How do you hold on to a protein surface where oily side chains lie right beside acidic ones? The oily groups favor burial, while the carboxylates resist losing their water unless they get a polar partner in return. That is the problem at our site on a SET domain-containing protein-lysine N-methyltransferase from a Chitinophagaceae bacterium.

Here is the target: MLTQTAAAQGRTIISSHGNTAVWEDQANGQRALYAASAIDAGACIAEFHAAAIMHTPSYLTVQKDDDEHIHLSPAHLQYVNHSCAPNAFFDTTYMSLIALKPIAAGEEITFFYPSSEWDMAQSFSCRCGSEQCLGEIKGAAHLPADVLIRYHLTDYINRKIQQSCSERH

And here is our starting binder, a nanobody: DVQLVESGGGVVQPGGSLRLSCVASGYTSSIYVMGWYRQAPGKEREKVAHIRSDLSPKYADSAKGRFTISRDESKNTVYLQMNSLRPEDTAAYYCRARTTSSPVYYWGQGTLVTVSS

Backbone model:
């Protein structure tokens, strides 16, 4: 049971969702999605759909198009945090959260926020600690092309990049 | 590094059938989705069908009820069974894959389908 593993890391399991669980950090109350069992690269961690479509972003939405920001269903997917070295990808073309590499039981599931967000209303300072950490996260519009090509990006973000290049010609 | 090769295109009369095949080679274990797209002359390339790992296939409206996508047990080959073909199905048909190992999409060279009386 992952309950003992979470407690050993100073976390409490808030909810369970098949092969994943939401853990809460007892020290600061922050929540994250964790693998409850090992997940193979290429596996669909979860299918998702729009519970609501908003025209403006919030901290709970994923951007699918210029004026299309979706609240995720199932709702626990809102707890997938950012990493500059992510292990998962929100593929908004196929409406699937995909494991990009093997994810061990008890490992946090993360995605690259600029992979779906073009120009974020509120930036934040990343604390992922990776050697390739980008520091401040503002969305894909604020990143150079030679950074962006290293990441899986949604079709929306790829289209925005292409439009940006065409406008410079 | 994945390579995709389509086959099975040809000329058929309206109401006929064709079966397209797409054989993937290279690092195929990283493929998480494969699909068929088509492009008629002068038109944008459009999705026909796709299949993800352990999930049910999805179809464009124009394909529902007439086309079936399937994948062999080795997961290296995807098929498109096309029945009740119409002249508006005339297009170049392309296989596409997305992998976990690379951020790019992989495309085949395409196979031509012509439906004419």
């Amino acid at each position: 049971m992952l309950t003992q593993t979470a407690a050993a890391q100073g976390r409490t399991i808030i909810s369970s969702h098949g092969n994943t669980a939401v853990w809460e950090d007892q020290a600061n109350g922050q929540r994250a999605l964790y693998a409850a069992s090992a997940i193979d690269a290429g596996a669909c961690i979860a299918e998702f759909h729009a519970a609501a479509i908003m025209h403006t972003p919030s901290y709970l939405t994923v951007q699918k198009d210029d004026d299309e920001h979706i609240h995720l269903s199932p709702a626990h997917l809102q707890y997938v945090n950012h990493s500059c070295a992510p292990n998962a990808f929100f593929d908004t073309t196929y409406m699937s959260l995909i494991a990009l590499k093997p994810i061990a039981a008890g490992e946090e599931i993360t995605f690259f926020y600029p992979s779906s967000e073009w120009d974020m209303a509120q930036s934040f300072s990343c604390r992922c600690g990776s050697e390739q950490c980008l520091g401040e996260i503002k969305g894909a519009a604020h990143l150079p092309a030679d950074v962006l090509i290293r990441y899986h990006l949604t079709d929306y973000i790829n289209r925005k990049i292409q439009q940006s290049c065409s406008e410079r010609h | 590094d994945v390579q995709l090769v389509e086959s099975g295109g040809g000329v058929v009369q309206p109401g006929g059938s064709l079966r397209l095949s797409c054989v993937a080679s290279g690092y195929t274990s990283s493929i998480y989705v494969m699909g068929w797209y088509r492009q008629a002359p002068g038109k944008e390339r459009e999705k026909v069908a796709h299949i993800r790992s352990d999930l049910s296939p999805k179809y464009a409206d124009s394909a529902k009820g007439r086309f079936t996508i399937s994948r062999d047990e080795s997961k290296n080959t995807v098929y498109l069974q096309m029945n009740s073909l119409r002249p508006e199905d005339t297009a170049a048909y392309y296989c596409r894959a997305r992998t976990t190992s690379s951020p790019v999409y992989y495309w085949g060279q395409g196979t031509l389908v012509t439906v004419s009386s």

Every structure and every effect on binding here is computed rather than measured. Numbering runs sequentially along each chain, without an antibody scheme. In each round, a script makes substitutions in the best design so far.

## Round 1: Y32W, R98L

Binder Y32, in CDR1, rests on target G42 and I98 and hydrogen-bonds to D91. Binder R98, in CDR3, meets target F89, D91 and the L153 backbone.

By the model's reckoning, this variant is a far weaker binder than the start. It has no reliable placement on the target. Removing two polar partners of target D91 at once may be the cost.

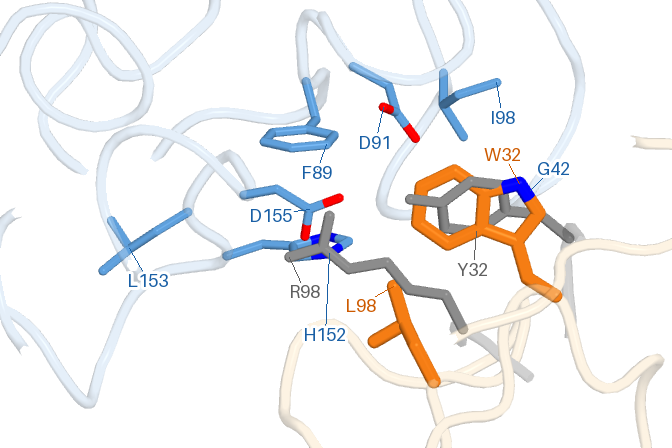
Y32W and R98L near target F89, D91 and I98, with old side chains gray, new ones orange and target residues blue. Here and below, any dashes link polar atoms that lie close in one sampled model; a bond that most other predictions lack is treated as absent in the text.

## Round 2: V33W, R52W, T99H

Binder V33 touches target Y94. Binder R52, in CDR2, forms a salt bridge with target E47 and hydrogen-bonds to S96 and the Y94 backbone. Binder T99 bonds through its backbone to target H152.

Taken as a whole, this variant is predicted to bind far less tightly than the start. Its contacts are uncertain, but two tryptophans could crowd target Y94.

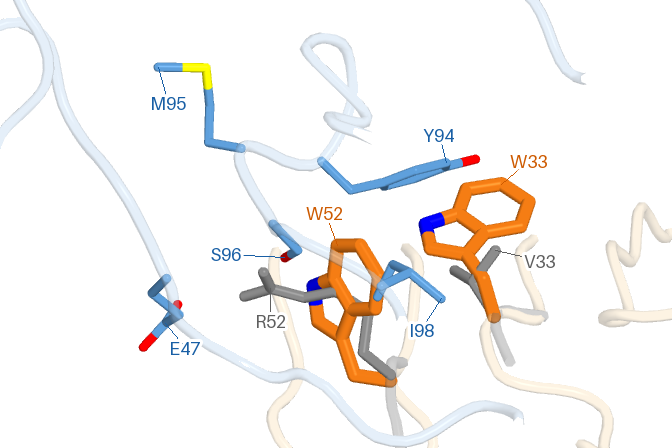
R52W and V33W laid onto the earlier pose, near target E47, Y94 and S96.

## Round 3: R52Y, R98G

These substitutions replace the arginines that pair with target E47 and D91.

We note that predicted binding goes sharply down. Without a trustworthy complex, we cannot say which substitution is responsible.

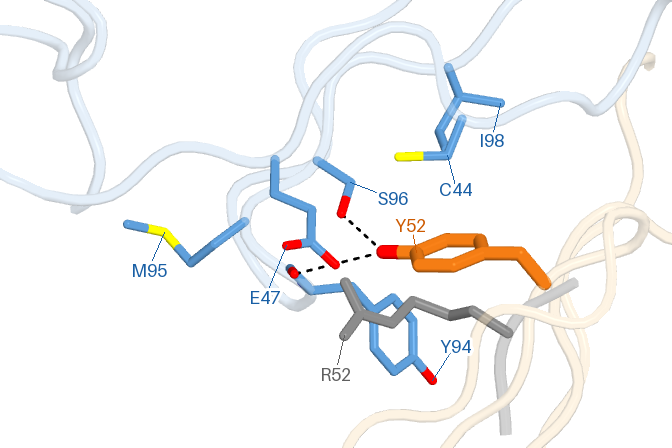
R52Y beside target C44, E47 and S96.

## Round 4: Y32W, R52K

The tyrosine bonded to target D91 grows, and the arginine facing target E47 becomes lysine.

Against the start, the prediction is far weaker binding. No dependable arrangement emerges. Lysine keeps the positive charge, so that charge apparently cannot sustain this combination.

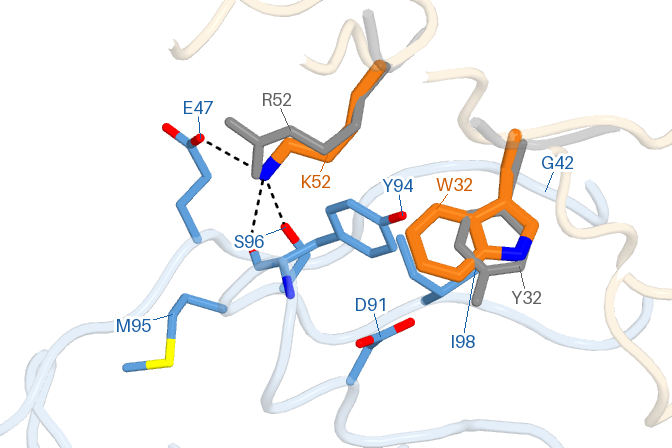
Y32W and R52K with target G42, E47, D91 and I98.

## Round 5: S53D, T100W

Binder S53 just grazes target G42, while binder T100 leans on target L100.

Here's the takeaway: modelled binding deteriorates badly. The new contacts are unresolved. Tryptophan may be too bulky, or aspartate unwelcome on a surface that already carries acids.

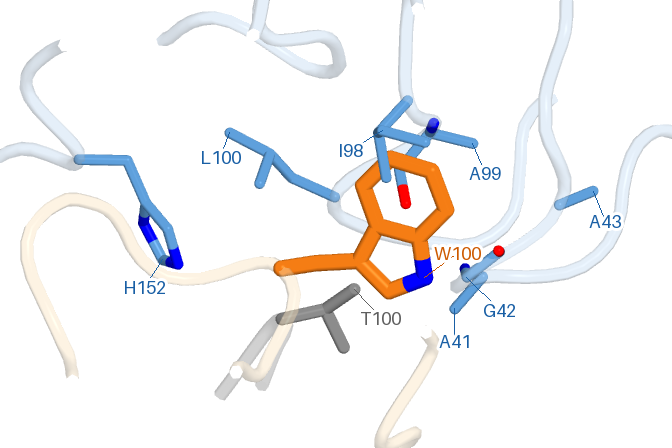
T100W laid onto the earlier pose, near target A41, G42 and L100.

## Round 6: R52P, L55I, T100E

Binder R52 pairs with target E47, binder L55 lies against target C44 and E47, and binder T100 meets target L100.

As for this trio, predicted binding suffers greatly. The model cannot place it reliably. Proline could distort CDR2, and glutamate would bring a charge up against a leucine.

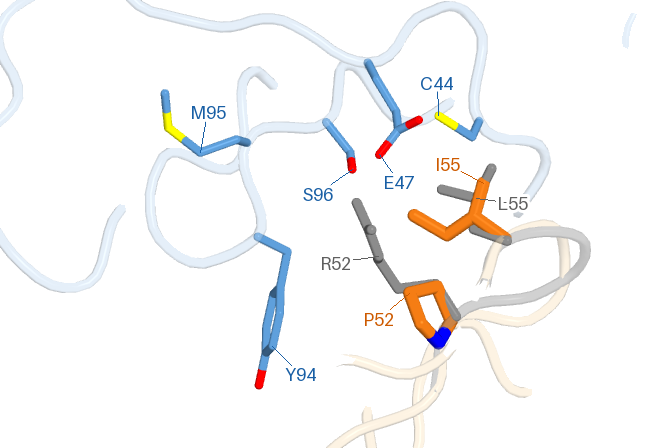
R52P and L55I laid onto the earlier pose, beside target C44 and E47.

## Round 7: Y32L, P103N

We replace the tyrosine spanning target G42, I98 and D91, and the CDR3 proline resting on target Y151.

By the model's reckoning, this is a much weaker binder than the start. Its geometry is uncertain, but leucine has no hydroxyl for target D91, and losing proline may loosen the loop.

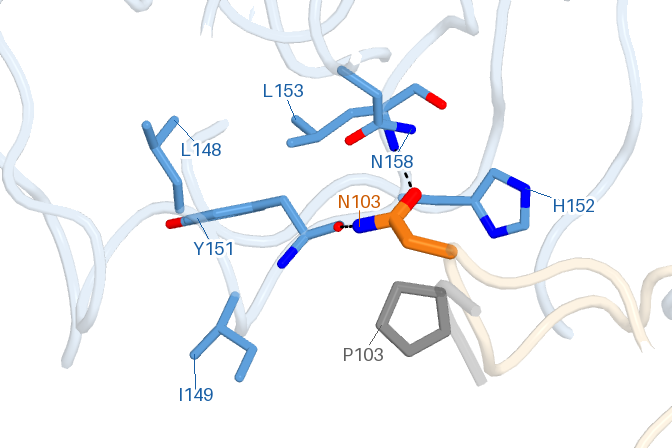
P103N near target I149, Y151 and H152.

## Round 8: V33L, T100M

Two short, branched binder side chains get longer: V33 against target Y94, and T100 against target L100.

Taken together, these substitutions are expected to give far looser binding than the start. There is no convincing complex to inspect. Perhaps one or both positions lack room for the extra length.

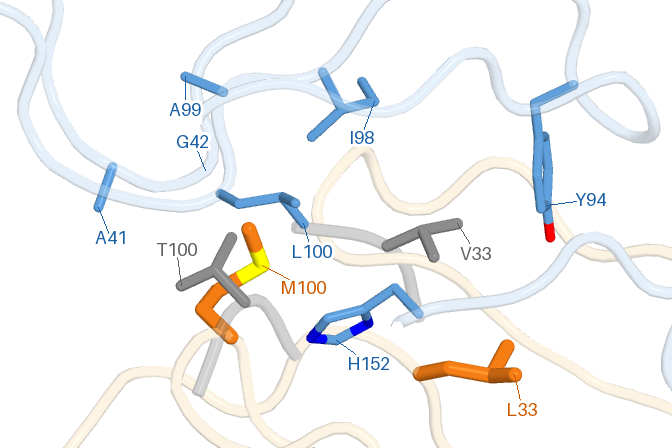
T100M and V33L with target Y94, I98 and L100.

## Round 9: T99H, T100M

Here we change CDR3 neighbors: T99, whose backbone bonds to target H152, and T100, which touches target L100.

Note the result: computed binding falls steeply. The contacts remain unknown. Methionine is shared with the previous round, which makes it a suspect without isolating it.

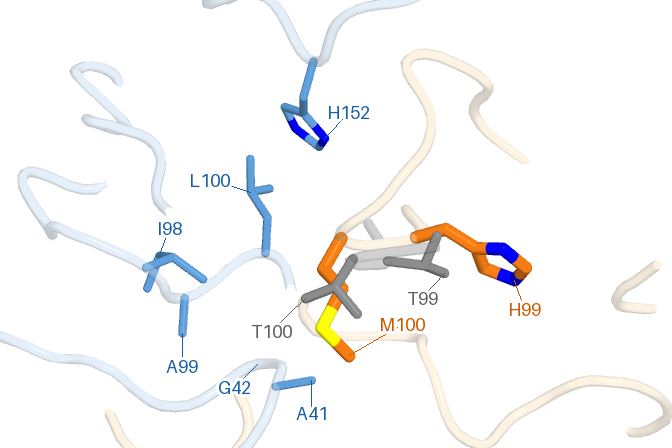
T100M and T99H near target L100 and H152.

## Round 10: T100L, S102N, P103H

Binder T100 and P103 lie against target L100 and Y151, respectively, and the backbone of binder S102 hydrogen-bonds to target H152.

This variant versus the start: weaker, in the prediction. The new leucine shifts to target A41 and G42, the asparagine only brushes H152, and the histidine rests on I149 and bonds to its backbone. Elsewhere, binder K47 bonds to the target T93 backbone, and binder K58 and R96 form salt bridges with target E47 and D155. Those gains seemingly fail to repay the loss of CDR3's original contacts.

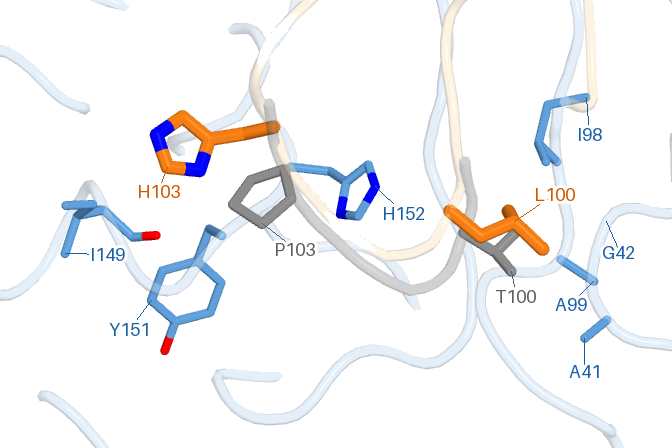
T100L and P103H with target A41, G42, I149 and Y151.

## Round 11: M34I, R98G

Binder M34 has no lasting target contact. Binder R98 lies on target F89, pairs with D91 and bonds to the L153 backbone.

The takeaway here is that predicted binding improves, and we carry both substitutions forward. Neither new residue steadily touches the target, but the interface rearranges. Binder K47 reaches target Y94 and the T93 backbone, and binder K58 pairs with target E47. Binder Y105 leaves target D155 for D91 and Y94, while binder R52 loses its bond to the target Y94 backbone.

Glycine may give the binder room to settle differently, or isoleucine may adjust its internal packing. Since R98G also appeared in round 3, suspicion there shifts toward R52Y.

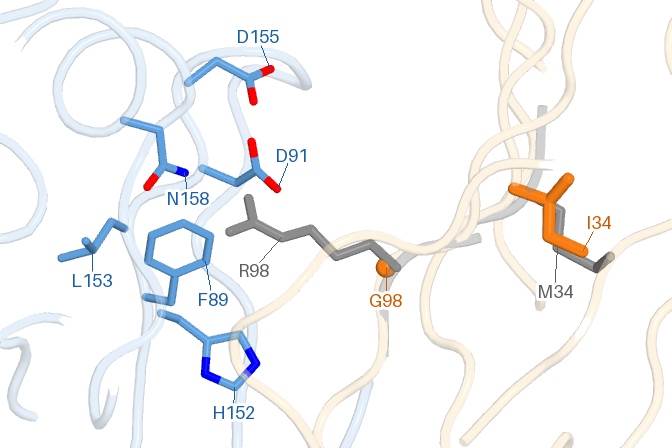
R98G and M34I, shown with target F89, D91, L153 and D155.

## Round 12: V33G, P103T

Binder V33 touches target Y94, and binder P103 now contacts both target Y151 and H152.

When it comes to this pair, modelled binding suffers heavily against the best design so far. No clear placement is found. Both substitutions could add flexibility while giving up nonpolar contact with aromatic rings.

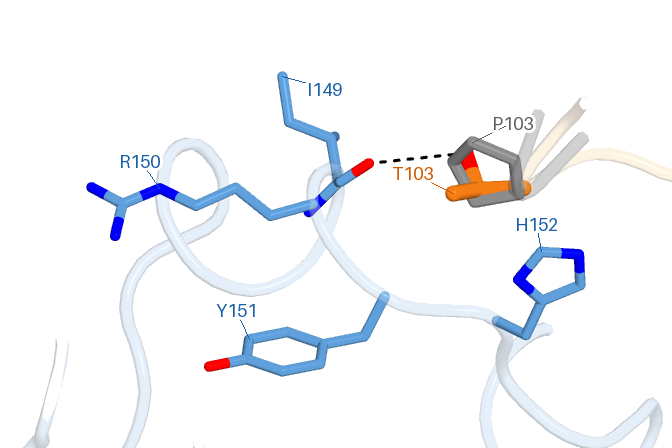
P103T beside target Y151 and H152.

## Round 13: K58Y, T100V, Y105W

Binder K58 pairs with target E47, and binder T100 touches target L100. Binder Y105 hydrogen-bonds to target D91 and lies against Y94.

The model reckons this a far weaker binder than the best design so far. Valine still meets target L100, and tryptophan still meets Y94, but the bond to D91 is gone. Binder Y58 makes no lasting contact. Binder R52 gains packing against target E47, while binder L55 leaves target C44. The lost polar links to two acids are the likeliest explanation.

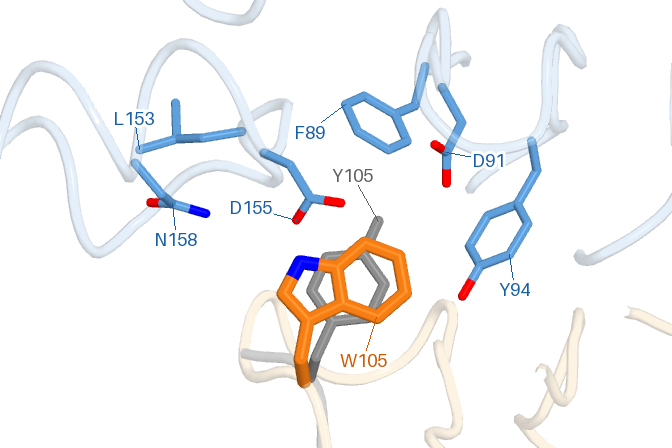
Y105W near target F89, D91 and Y94.

## Round 14: Y32K, H50Y

Binder Y32 covers target G42 and I98 and bonds to D91, while binder H50 sits against target Y94.

Taken as a pair, these are predicted to bind far less tightly than the best design so far. The structure is uncertain. Lysine may be a poor stand-in for a flat ring, and the new tyrosine may crowd target Y94.

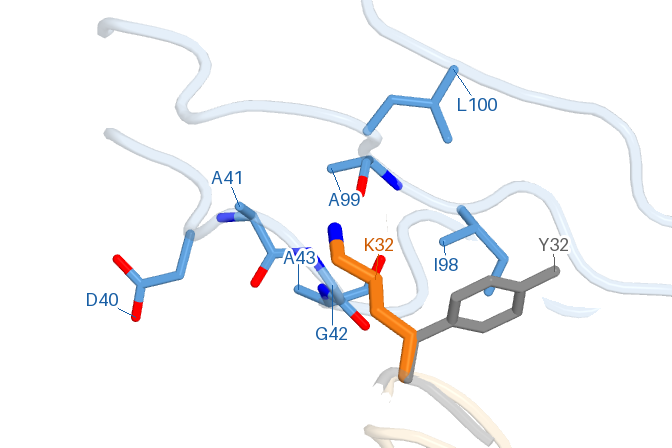
Y32K laid onto the earlier pose, near target G42 and I98.

## Round 15: Y32R, R52D, P103L

Binder Y32 bonds to target D91, binder R52 engages target E47 and S96, and binder P103 rests on target Y151 and H152.

We note a large drop in predicted binding. No reliable contacts can be read, though aspartate might repel target E47, and the other substitutions remove rings used in packing.

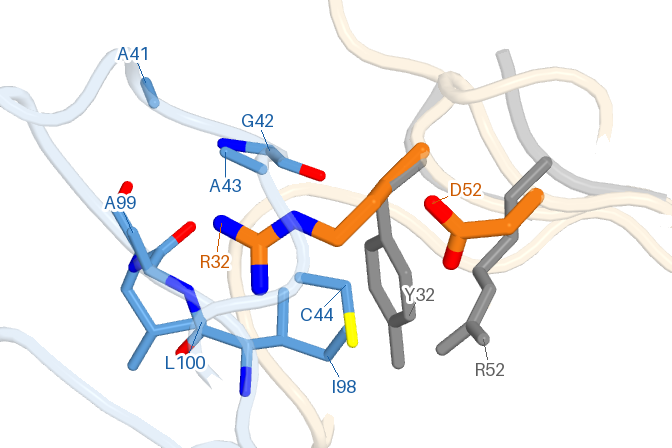
Y32R and R52D laid onto the earlier pose, near target G42, C44 and I98.

## Round 16: T28V, P57T, T100V

Binder T28 and P57 have no persistent target contact, and binder T100 leans on target L100.

Set against the best design so far, this variant is predicted to be stronger, so we keep all three substitutions. Valine preserves the contact with target L100, while binder V28 and T57 still make no steady contact. Target E47 gains a hydrogen bond from binder S56 and packing from binder R52. Binder K47 and L55 let go of target T93 and C44, respectively.

Valine is about threonine's size, with a methyl in place of the hydroxyl, which should suit a leucine neighbor. But T100V was also in round 13, and the gain could equally come from P57T relaxing CDR2.

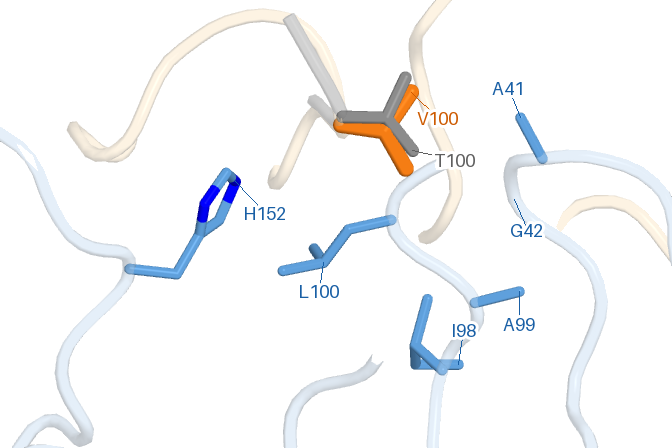
T100V beside target I98, A99 and L100.

## Round 17: R52L, D54S

Binder R52 now lies along target C44 and E47 and keeps its salt bridge to the latter. Binder D54 only skims target C44.

Here's the takeaway: expected binding improves over the best design so far, and both substitutions stay. Leucine nestles against target C44, E47 and S96, while the new serine has no steady contact. Binder S53 gains a hydrogen bond to the target G42 backbone, and packing on target Y94 shifts from binder R96 to Y105.

Why can the salt bridge go? Plausibly because binder S56 and K58 now satisfy target E47, leaving leucine to supply fit. Removing binder D54's charge may also help.

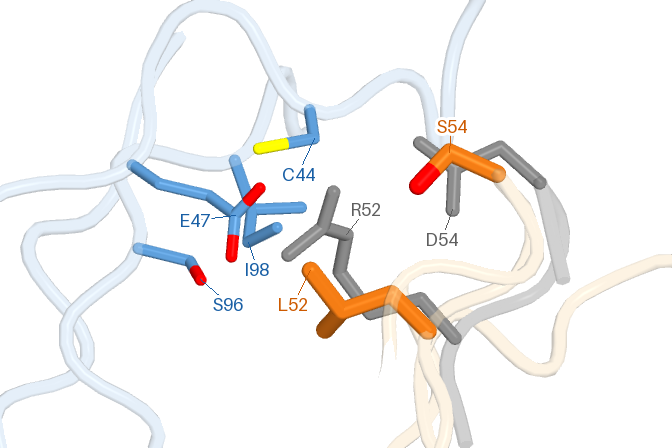
R52L and D54S with target C44, E47 and S96.

## What this target asks of a binder

The best design overall carries T28V, M34I, R52L, D54S, P57T, R98G and T100V. It is predicted to bind far better than the start, with a confidently modelled interface.

Its sequence is: DVQLVESGGGVVQPGGSLRLSCVASGYVSSIYVIGWYRQAPGKEREKVAHILSSLSTKYADSAKGRFTISRDESKNTVYLQMNSLRPEDTAAYYCRAGTVSSPVYYWGQGTLVTVSS

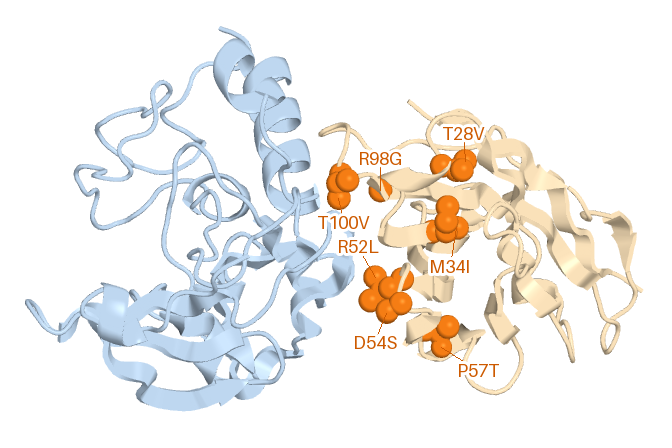
The whole final complex, with the target pale blue, the binder pale orange and side chains that differ from the start as orange spheres.

No substitution was tried alone, so our lessons are inferences. The predictions favor surrounding target Y94 with binder V33, K47, H50 and Y105 for packing, and Y37 and R96 for hydrogen bonds. They also favor partners for each target acid: binder Y32 and Y105 for D91, binder S56 and K58 for E47, and binder R96 for D155.

Between these anchors, they favor modest aliphatic side chains on the binder: valine at 100, and leucine at 52 once target E47 has other partners. In CDR3, they accept glycine at 98 and favor keeping P103 against target Y151, along with the backbone bonds from binder T99 and S102 to target H152.

They disfavor the combinations that replace binder Y32 or P103, resize V33, put something larger than valine at 100, or take a partner from a target acid without supplying another.